Target (immunity repressor): MTDEPRSLQIAQRLRGFLYDEGVPAIRLAQALGLSQSKIARRMTGTVALSIDELDVIADILGIRFEWLVTGNGPRFRPTTQD

Starting antibody Fv: VH: QVQLQHSGGGLEQPGGSLRISCAASGFSIRSSVMSWVRQAPGKGLQWVSTILGFGDQTHYADSVRGRFTVSRDTSKNMVYLQMNSLRVEDTALYYCVKVDLLPFFWGQGTLVTVSS VL: DIQMTQSPATLSVSPGETVTLSCRASQSTDGWFAWYRHKAGQAPMILVSGTSSRASGAPARFSGSGYGTEFTLTITSLQSEDFAVYYCLQDNIQVLTFGQGTKVEVK

Predicted complex (target, then binder):
Amino acid sequence: MTDEPRSLQIAQRLRGFLYDEGVPAIRLAQALGLSQSKIARRMTGTVALSIDELDVIADILGIRFEWLVTGNGPRFRPTTQD
Amino acid sequence: QVQLQHSGGGLEQPGGSLRISCAASGFSIRSSVMSWVRQAPGKGLQWVSTILGFGDQTHYADSVRGRFTVSRDTSKNMVYLQMNSLRVEDTALYYCVKVDLLPFFWGQGTLVTVSS
Amino acid sequence: DIQMTQSPATLSVSPGETVTLSCRASQSTDGWFAWYRHKAGQAPMILVSGTSSRASGAPARFSGSGYGTEFTLTITSLQSEDFAVYYCLQDNIQVLTFGQGTKVEVK
């Protein structure tokens, strides 16, 4: 049994997250300064998201980098503490 | 928690320069989209400029393009607005805004007055 | 570029009244719409995100609706803190476009 490439797994997780949260992919593209076609290719896995893109995406969405990349652990970063 | 602290406001003459600053805490500006929004006395809110967290891409309102420069220092978690060739119409309360998906977080603003 | 046109410019009403504010975008965009309340001396407060999603912390008396490029904010039973200026905003994150504001003042 052949597993899908990491980049496609990441794209699938990201698409699922955006759907669940009601965030249009174009909005993420706007935050990254990417065109609609560039974000679409990354969302389909046609172009792998770079490590730096993933880092920024995780920060923007408030999700854990490890979860985005691997699917492991909680999705969301801990709430802000006093 | 997200906090945005302003500094650097004050009085200048037309043709002068001023730099205003916004210190961010509770998040890193490295990945954030930060904007400046201003309100002149008796007027509405007006967008001034934006700096993206990826690639340092910047955007400016036409009224300030070529005179204002938005920048940041990620090591200090600071956003700056360098305002040159000041005009009377630049008099306003200037807000620093964290412009992510939602919600936006607004600072309390700093007053810039340009008058003879 | 997009322009956001609010109406009316000023609305004189009594506490307890229900009012509806309007905002029209000059064209459709792939941007995001929002309503803000701005009281003098304070930062703007988001009331509605998107067409109709009441923002966390916004009082239940605020509701939004819209169709195409036309958006409305309804405030039921106006309270004293609601006498303020209201802005619609359309943004594509990179550029923020505000309407000129509607001032809601006591009659």

The site was largely helical. On one stretch of the target, R27 formed a salt bridge with VL D91, and R27, Q30 and A31 lay against VL I93. On another, D52, E53 and V56 met VH F54, D59 hydrogen-bonded to VH S31, and I60 touched VH L101. Binder residues are labelled VH or VL, and numbering is sequential along each chain. All structures and binding effects were computed with a model, not measured.

## Mutant 1: VH G53→P

The VH G53→P mutant was predicted to outperform the starting design and became the template, the best design so far and the basis for further mutation. Glycine in CDR-H2 had made no steady contact, whereas proline rested against target V56, perhaps also stiffening the loop. Elsewhere, VH Q57 gained a hydrogen bond to the backbone of target G33, and VL N92 lost contact with target Q30.

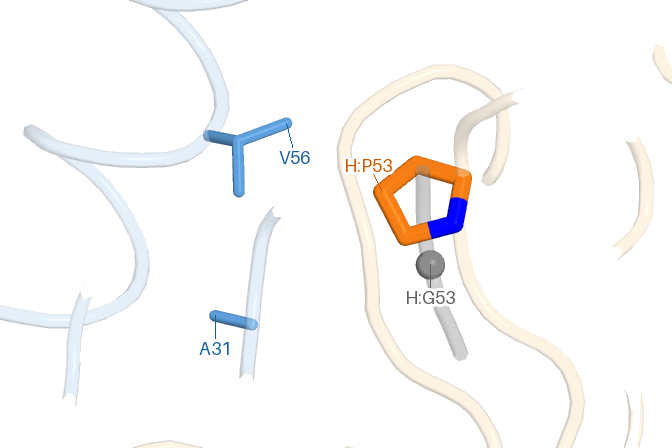
VH G53→P is shown with the old residue in gray, the new one in orange, and target A31 and V56 in blue. Throughout, dashed lines are the polar contacts of just the one model drawn; the text counts only contacts that most of the models share.

## Mutant 2: VH L101→V

The computed effect of VH L101→V was to weaken binding, so the template was kept. Leucine in CDR-H3 had packed against target R27 and I60. Valine, one carbon shorter, only grazed I60, apparently lacking the reach in this template.

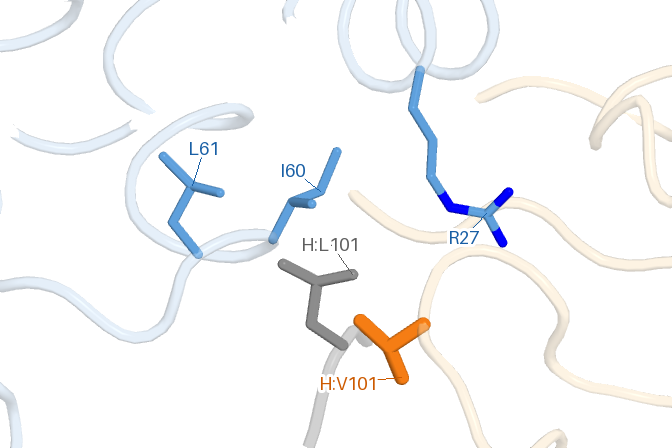
VH L101→V is shown with target R27, I60 and L61.

## Mutant 3: VL D91→E

VL D91→E yielded a far looser predicted binder and was discarded. The CDR-L3 aspartate had held target R27 through a salt bridge and a backbone hydrogen bond, but the mutant could not be placed reliably on the target. Since glutamate preserves the charge, side-chain length probably mattered.

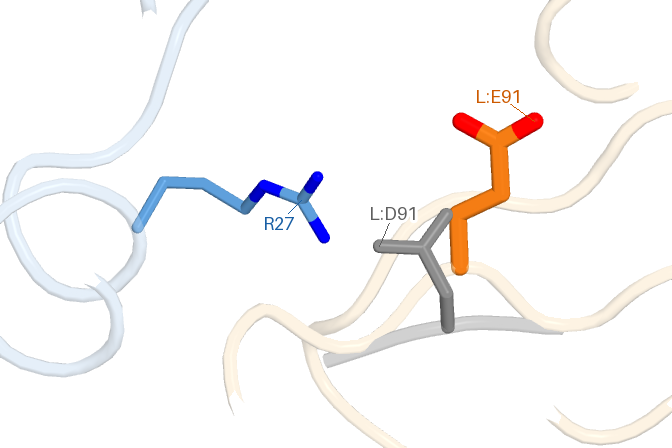
VL D91→E is overlaid on the template's pose beside target R27.

## Mutant 4: VH V33→L

Predicted binding was essentially unchanged by VH V33→L, and the template kept valine. Both aliphatic side chains contacted target A31 from CDR-H1. VH S32 gained a hydrogen bond to target D59, while the VH Q57 hydrogen bond and a salt bridge between VH R30 and target D55 disappeared.

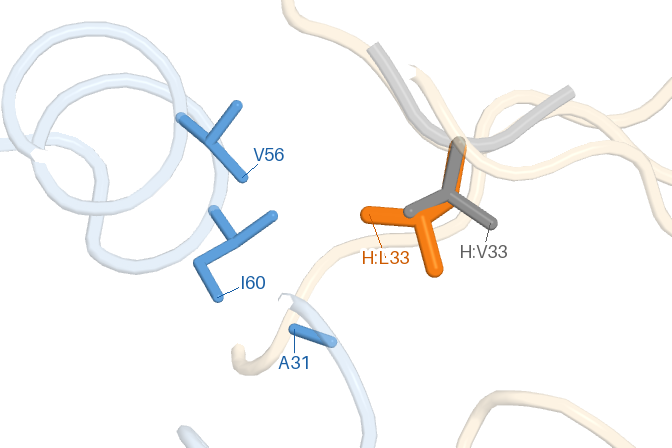
VH V33→L is shown with target A31, V56 and I60.

## Mutant 5: VL I93→T

The VL I93→T mutant performed worse than the template in the model and was dropped. Threonine in CDR-L3 kept isoleucine's contacts with target Q30 and A31 but not R27, suggesting that the larger nonpolar surface was useful. VL W32 gained contact with target P24, and the VH Q57 hydrogen bond was lost.

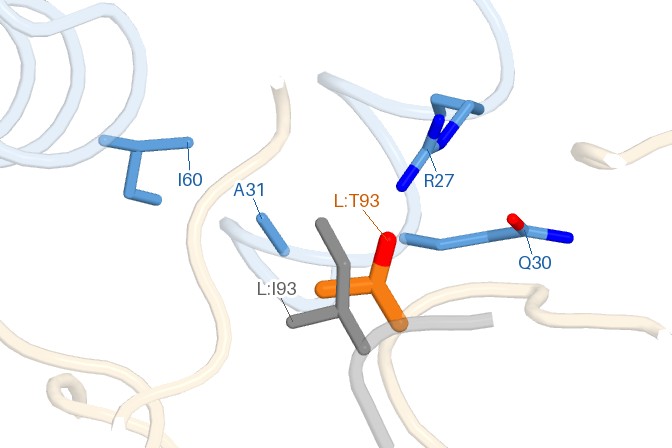
VL I93→T is shown with target R27, Q30, A31 and I60.

## Mutant 6: VH V33→F

VH V33→F was predicted to weaken binding greatly and was not retained. Valine had sat against target A31, but phenylalanine gave no dependable complex. A space that accepted valine or leucine was probably too confined for an aromatic ring.

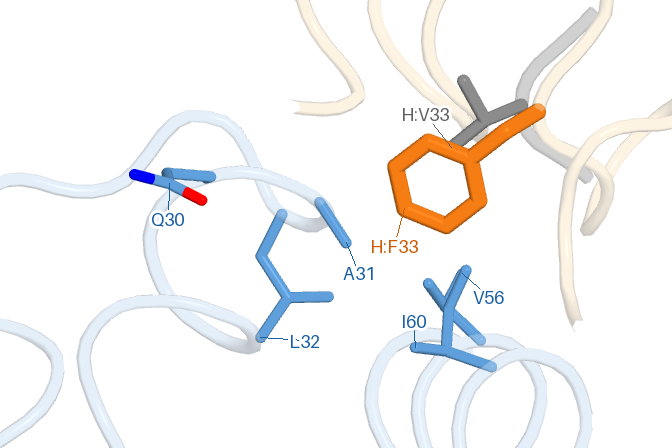
VH V33→F is overlaid on the template's pose with target Q30, A31, L32, V56 and I60.

## Mutant 7: VL W32→Q

VL W32→Q gave a binder computed to be about equivalent to the template, which stayed in place. The CDR-L1 tryptophan had only brushed target R27, and glutamine instead hydrogen-bonded to target Q30. One modest interaction seemed to replace another.

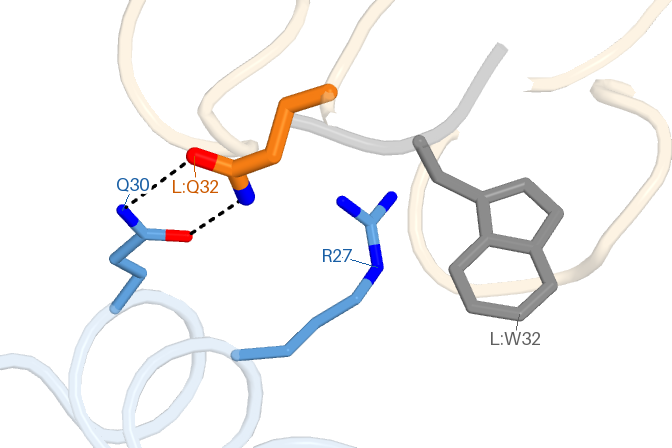
VL W32→Q is shown with target R27 and Q30.

## Mutant 8: VH P53→Y

Predicted binding fell sharply with VH P53→Y, so proline remained. Proline had fitted against target V56, whereas the tyrosine mutant had no trustworthy binding orientation. As glycine had also been accommodated, tyrosine was probably too bulky.

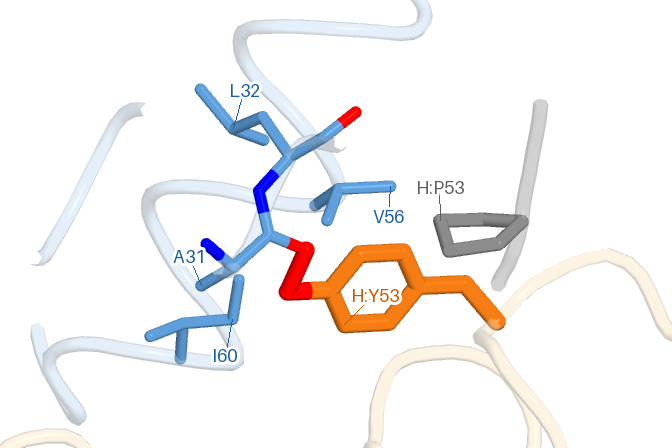
VH P53→Y is shown with target A31, L32, V56 and I60.

## Mutant 9: VL G31→R

The VL G31→R mutant was predicted to perform far better than the template and replaced it. Glycine in CDR-L1 had scarcely reached target R27, and arginine made no steady contact, so direct interactions did not explain the gain.

The effect may have been indirect. VH S32 gained a hydrogen bond to target D59, and VL W32 and VL N92 came against target P24 and Q30, respectively. The VH R30 salt bridge and VH Q57 hydrogen bond were lost.

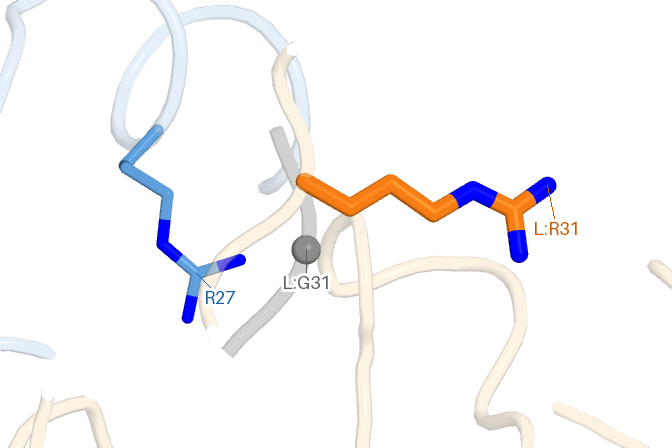
VL G31→R is shown with target R27.

## Mutant 10: VL Q94→L

The modelled effect of VL Q94→L was weaker binding, and glutamine was kept. Its hydrogen bond from CDR-L3 to the backbone of target Q30 gave way to a glancing contact, as expected of a side chain with no polar group. Neighbouring VL I93 also lost its packing against target R27.

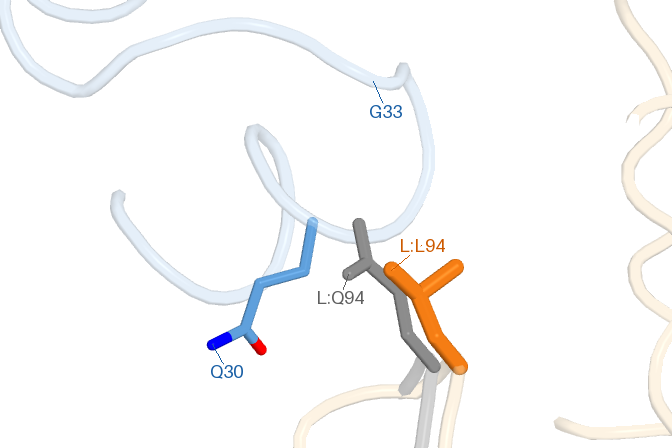
VL Q94→L is shown with target Q30 and G33.

## Mutant 11: VH L101→V

Applied to the template carrying VL R31, VH L101→V yielded a tighter predicted binder and was adopted. Here leucine had contacted target V23, R27 and L61 and shared a main-chain hydrogen bond with target I60. Valine kept that bond and packed against I60 and L61. VH V33 also reached target I60, while VL W32 left target P24.

Only VL G31→R distinguished this mutant from mutant 2. It had apparently reseated CDR-H3 so that a shorter, β-branched residue fitted, illustrating how a mutation's effect can depend on its background.

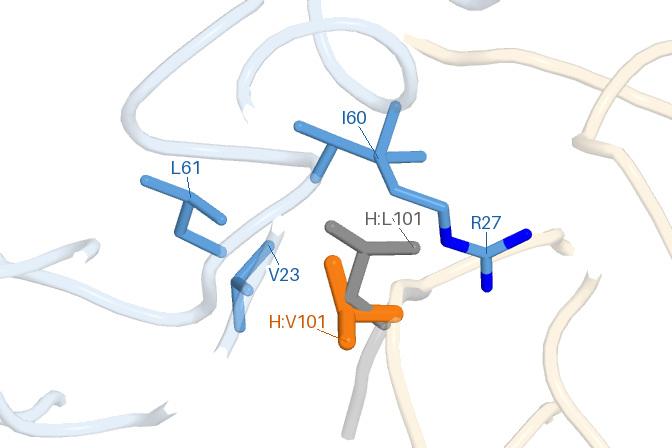
VH L101→V is shown with target V23, R27, I60 and L61.

## Mutant 12: VH D100→T

Computed binding increased with VH D100→T, and the mutant became the template. Both residues lay against target I60 from CDR-H3, so the contacts alone gave no explanation. Removing a negative charge beside this nonpolar residue and near target D59 plausibly helped.

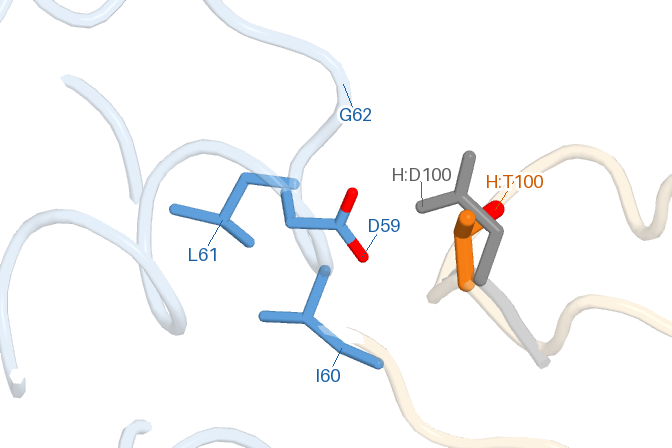
VH D100→T is shown with target D59, I60, L61 and G62.

## Mutant 13: VH L102→Y

The VH L102→Y mutant was predicted to perform on par with the template and was not carried forward. Leucine had no lasting target contact, and tyrosine merely skimmed target E21, suggesting that this CDR-H3 position was peripheral.

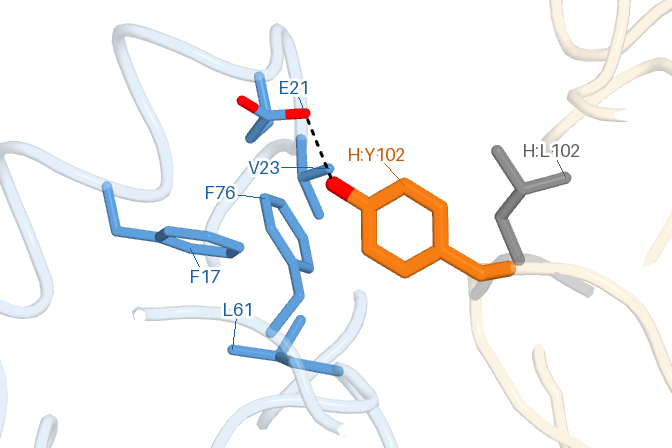
VH L102→Y is shown with target F17, E21, V23, L61 and F76.

## Mutant 14: VL I93→S

VL I93→S weakened predicted binding and was set aside. Isoleucine had spanned target R27, Q30, A31 and I60. Serine still met Q30 and A31 and formed hydrogen bonds to R27, including its backbone, but no longer reached I60.

VL D30 gained contact with target I26, while VH V101 lost target L61 and VL D91 lost its backbone hydrogen bond to target R27. As with threonine, a small polar residue seemed unable to replace isoleucine's packing.

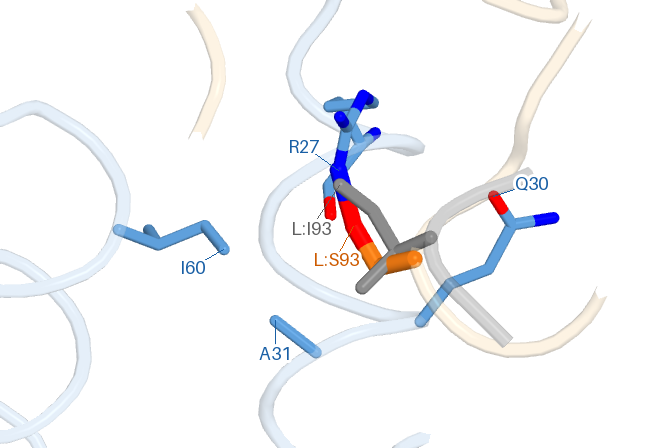
VL I93→S is shown with target R27, Q30, A31 and I60.

## Mutant 15: VH P103→I

VH P103→I produced a binder expected to roughly match the template, which was retained. The CDR-H3 proline had made no steady contact, and isoleucine only lightly touched target T79. VH Q1 also met target D82, but these contacts near the target's C terminus appeared to add little.

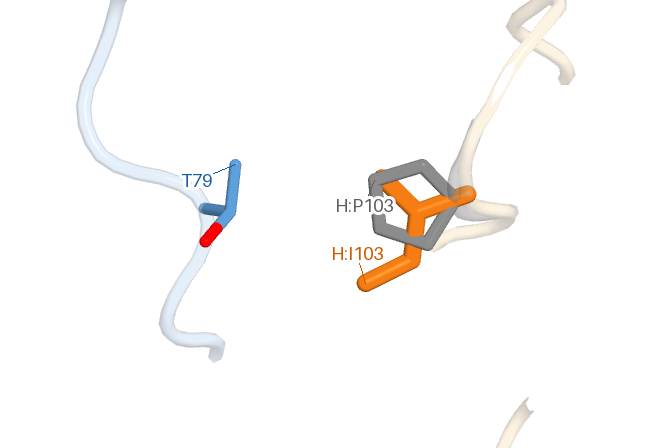
VH P103→I is shown with target T79.

## The resulting design

The best design was mutant 12, combining VH G53→P + VH D100→T + VH L101→V + VL G31→R. It was predicted to bind far better than the starting Fv, with a confidently modelled interface.

Final Fv: VH: QVQLQHSGGGLEQPGGSLRISCAASGFSIRSSVMSWVRQAPGKGLQWVSTILPFGDQTHYADSVRGRFTVSRDTSKNMVYLQMNSLRVEDTALYYCVKVTVLPFFWGQGTLVTVSS VL: DIQMTQSPATLSVSPGETVTLSCRASQSTDRWFAWYRHKAGQAPMILVSGTSSRASGAPARFSGSGYGTEFTLTITSLQSEDFAVYYCLQDNIQVLTFGQGTKVEVK

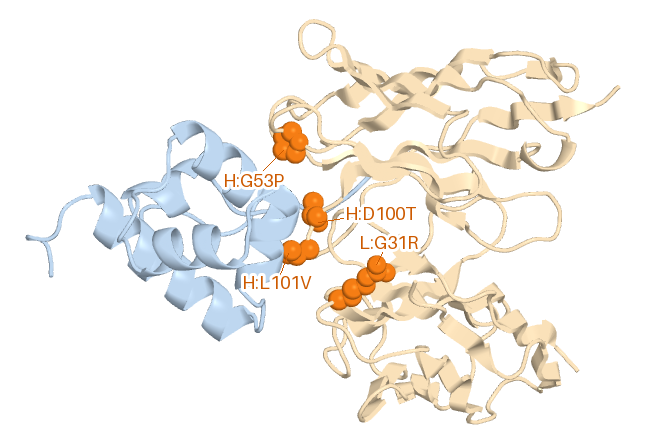
The final complex is shown with the target in pale blue, the binder in pale orange and the mutated side chains as orange spheres.

Around target R27, Q30 and A31, the predictions favored a short acidic side chain at VL D91, a branched hydrophobic one at VL I93 and a hydrogen-bonding one at VL Q94. Against target A31, V56, I60 and L61, they favored compact, uncharged residues (VH V33, P53, T100 and V101), with aromatic VH F54 alongside. Target D59 had polar partners in VH S32 and VH K98, although these, like VH F54, were never varied. VL R31 was strongly favored despite lacking a steady contact, and VH V101 was preferred only in its presence.

The predictions argued against aromatic rings at VH 33 and 53, a longer acid at VL 91, small polar residues at VL 93, and losing the hydrogen bond at VL 94.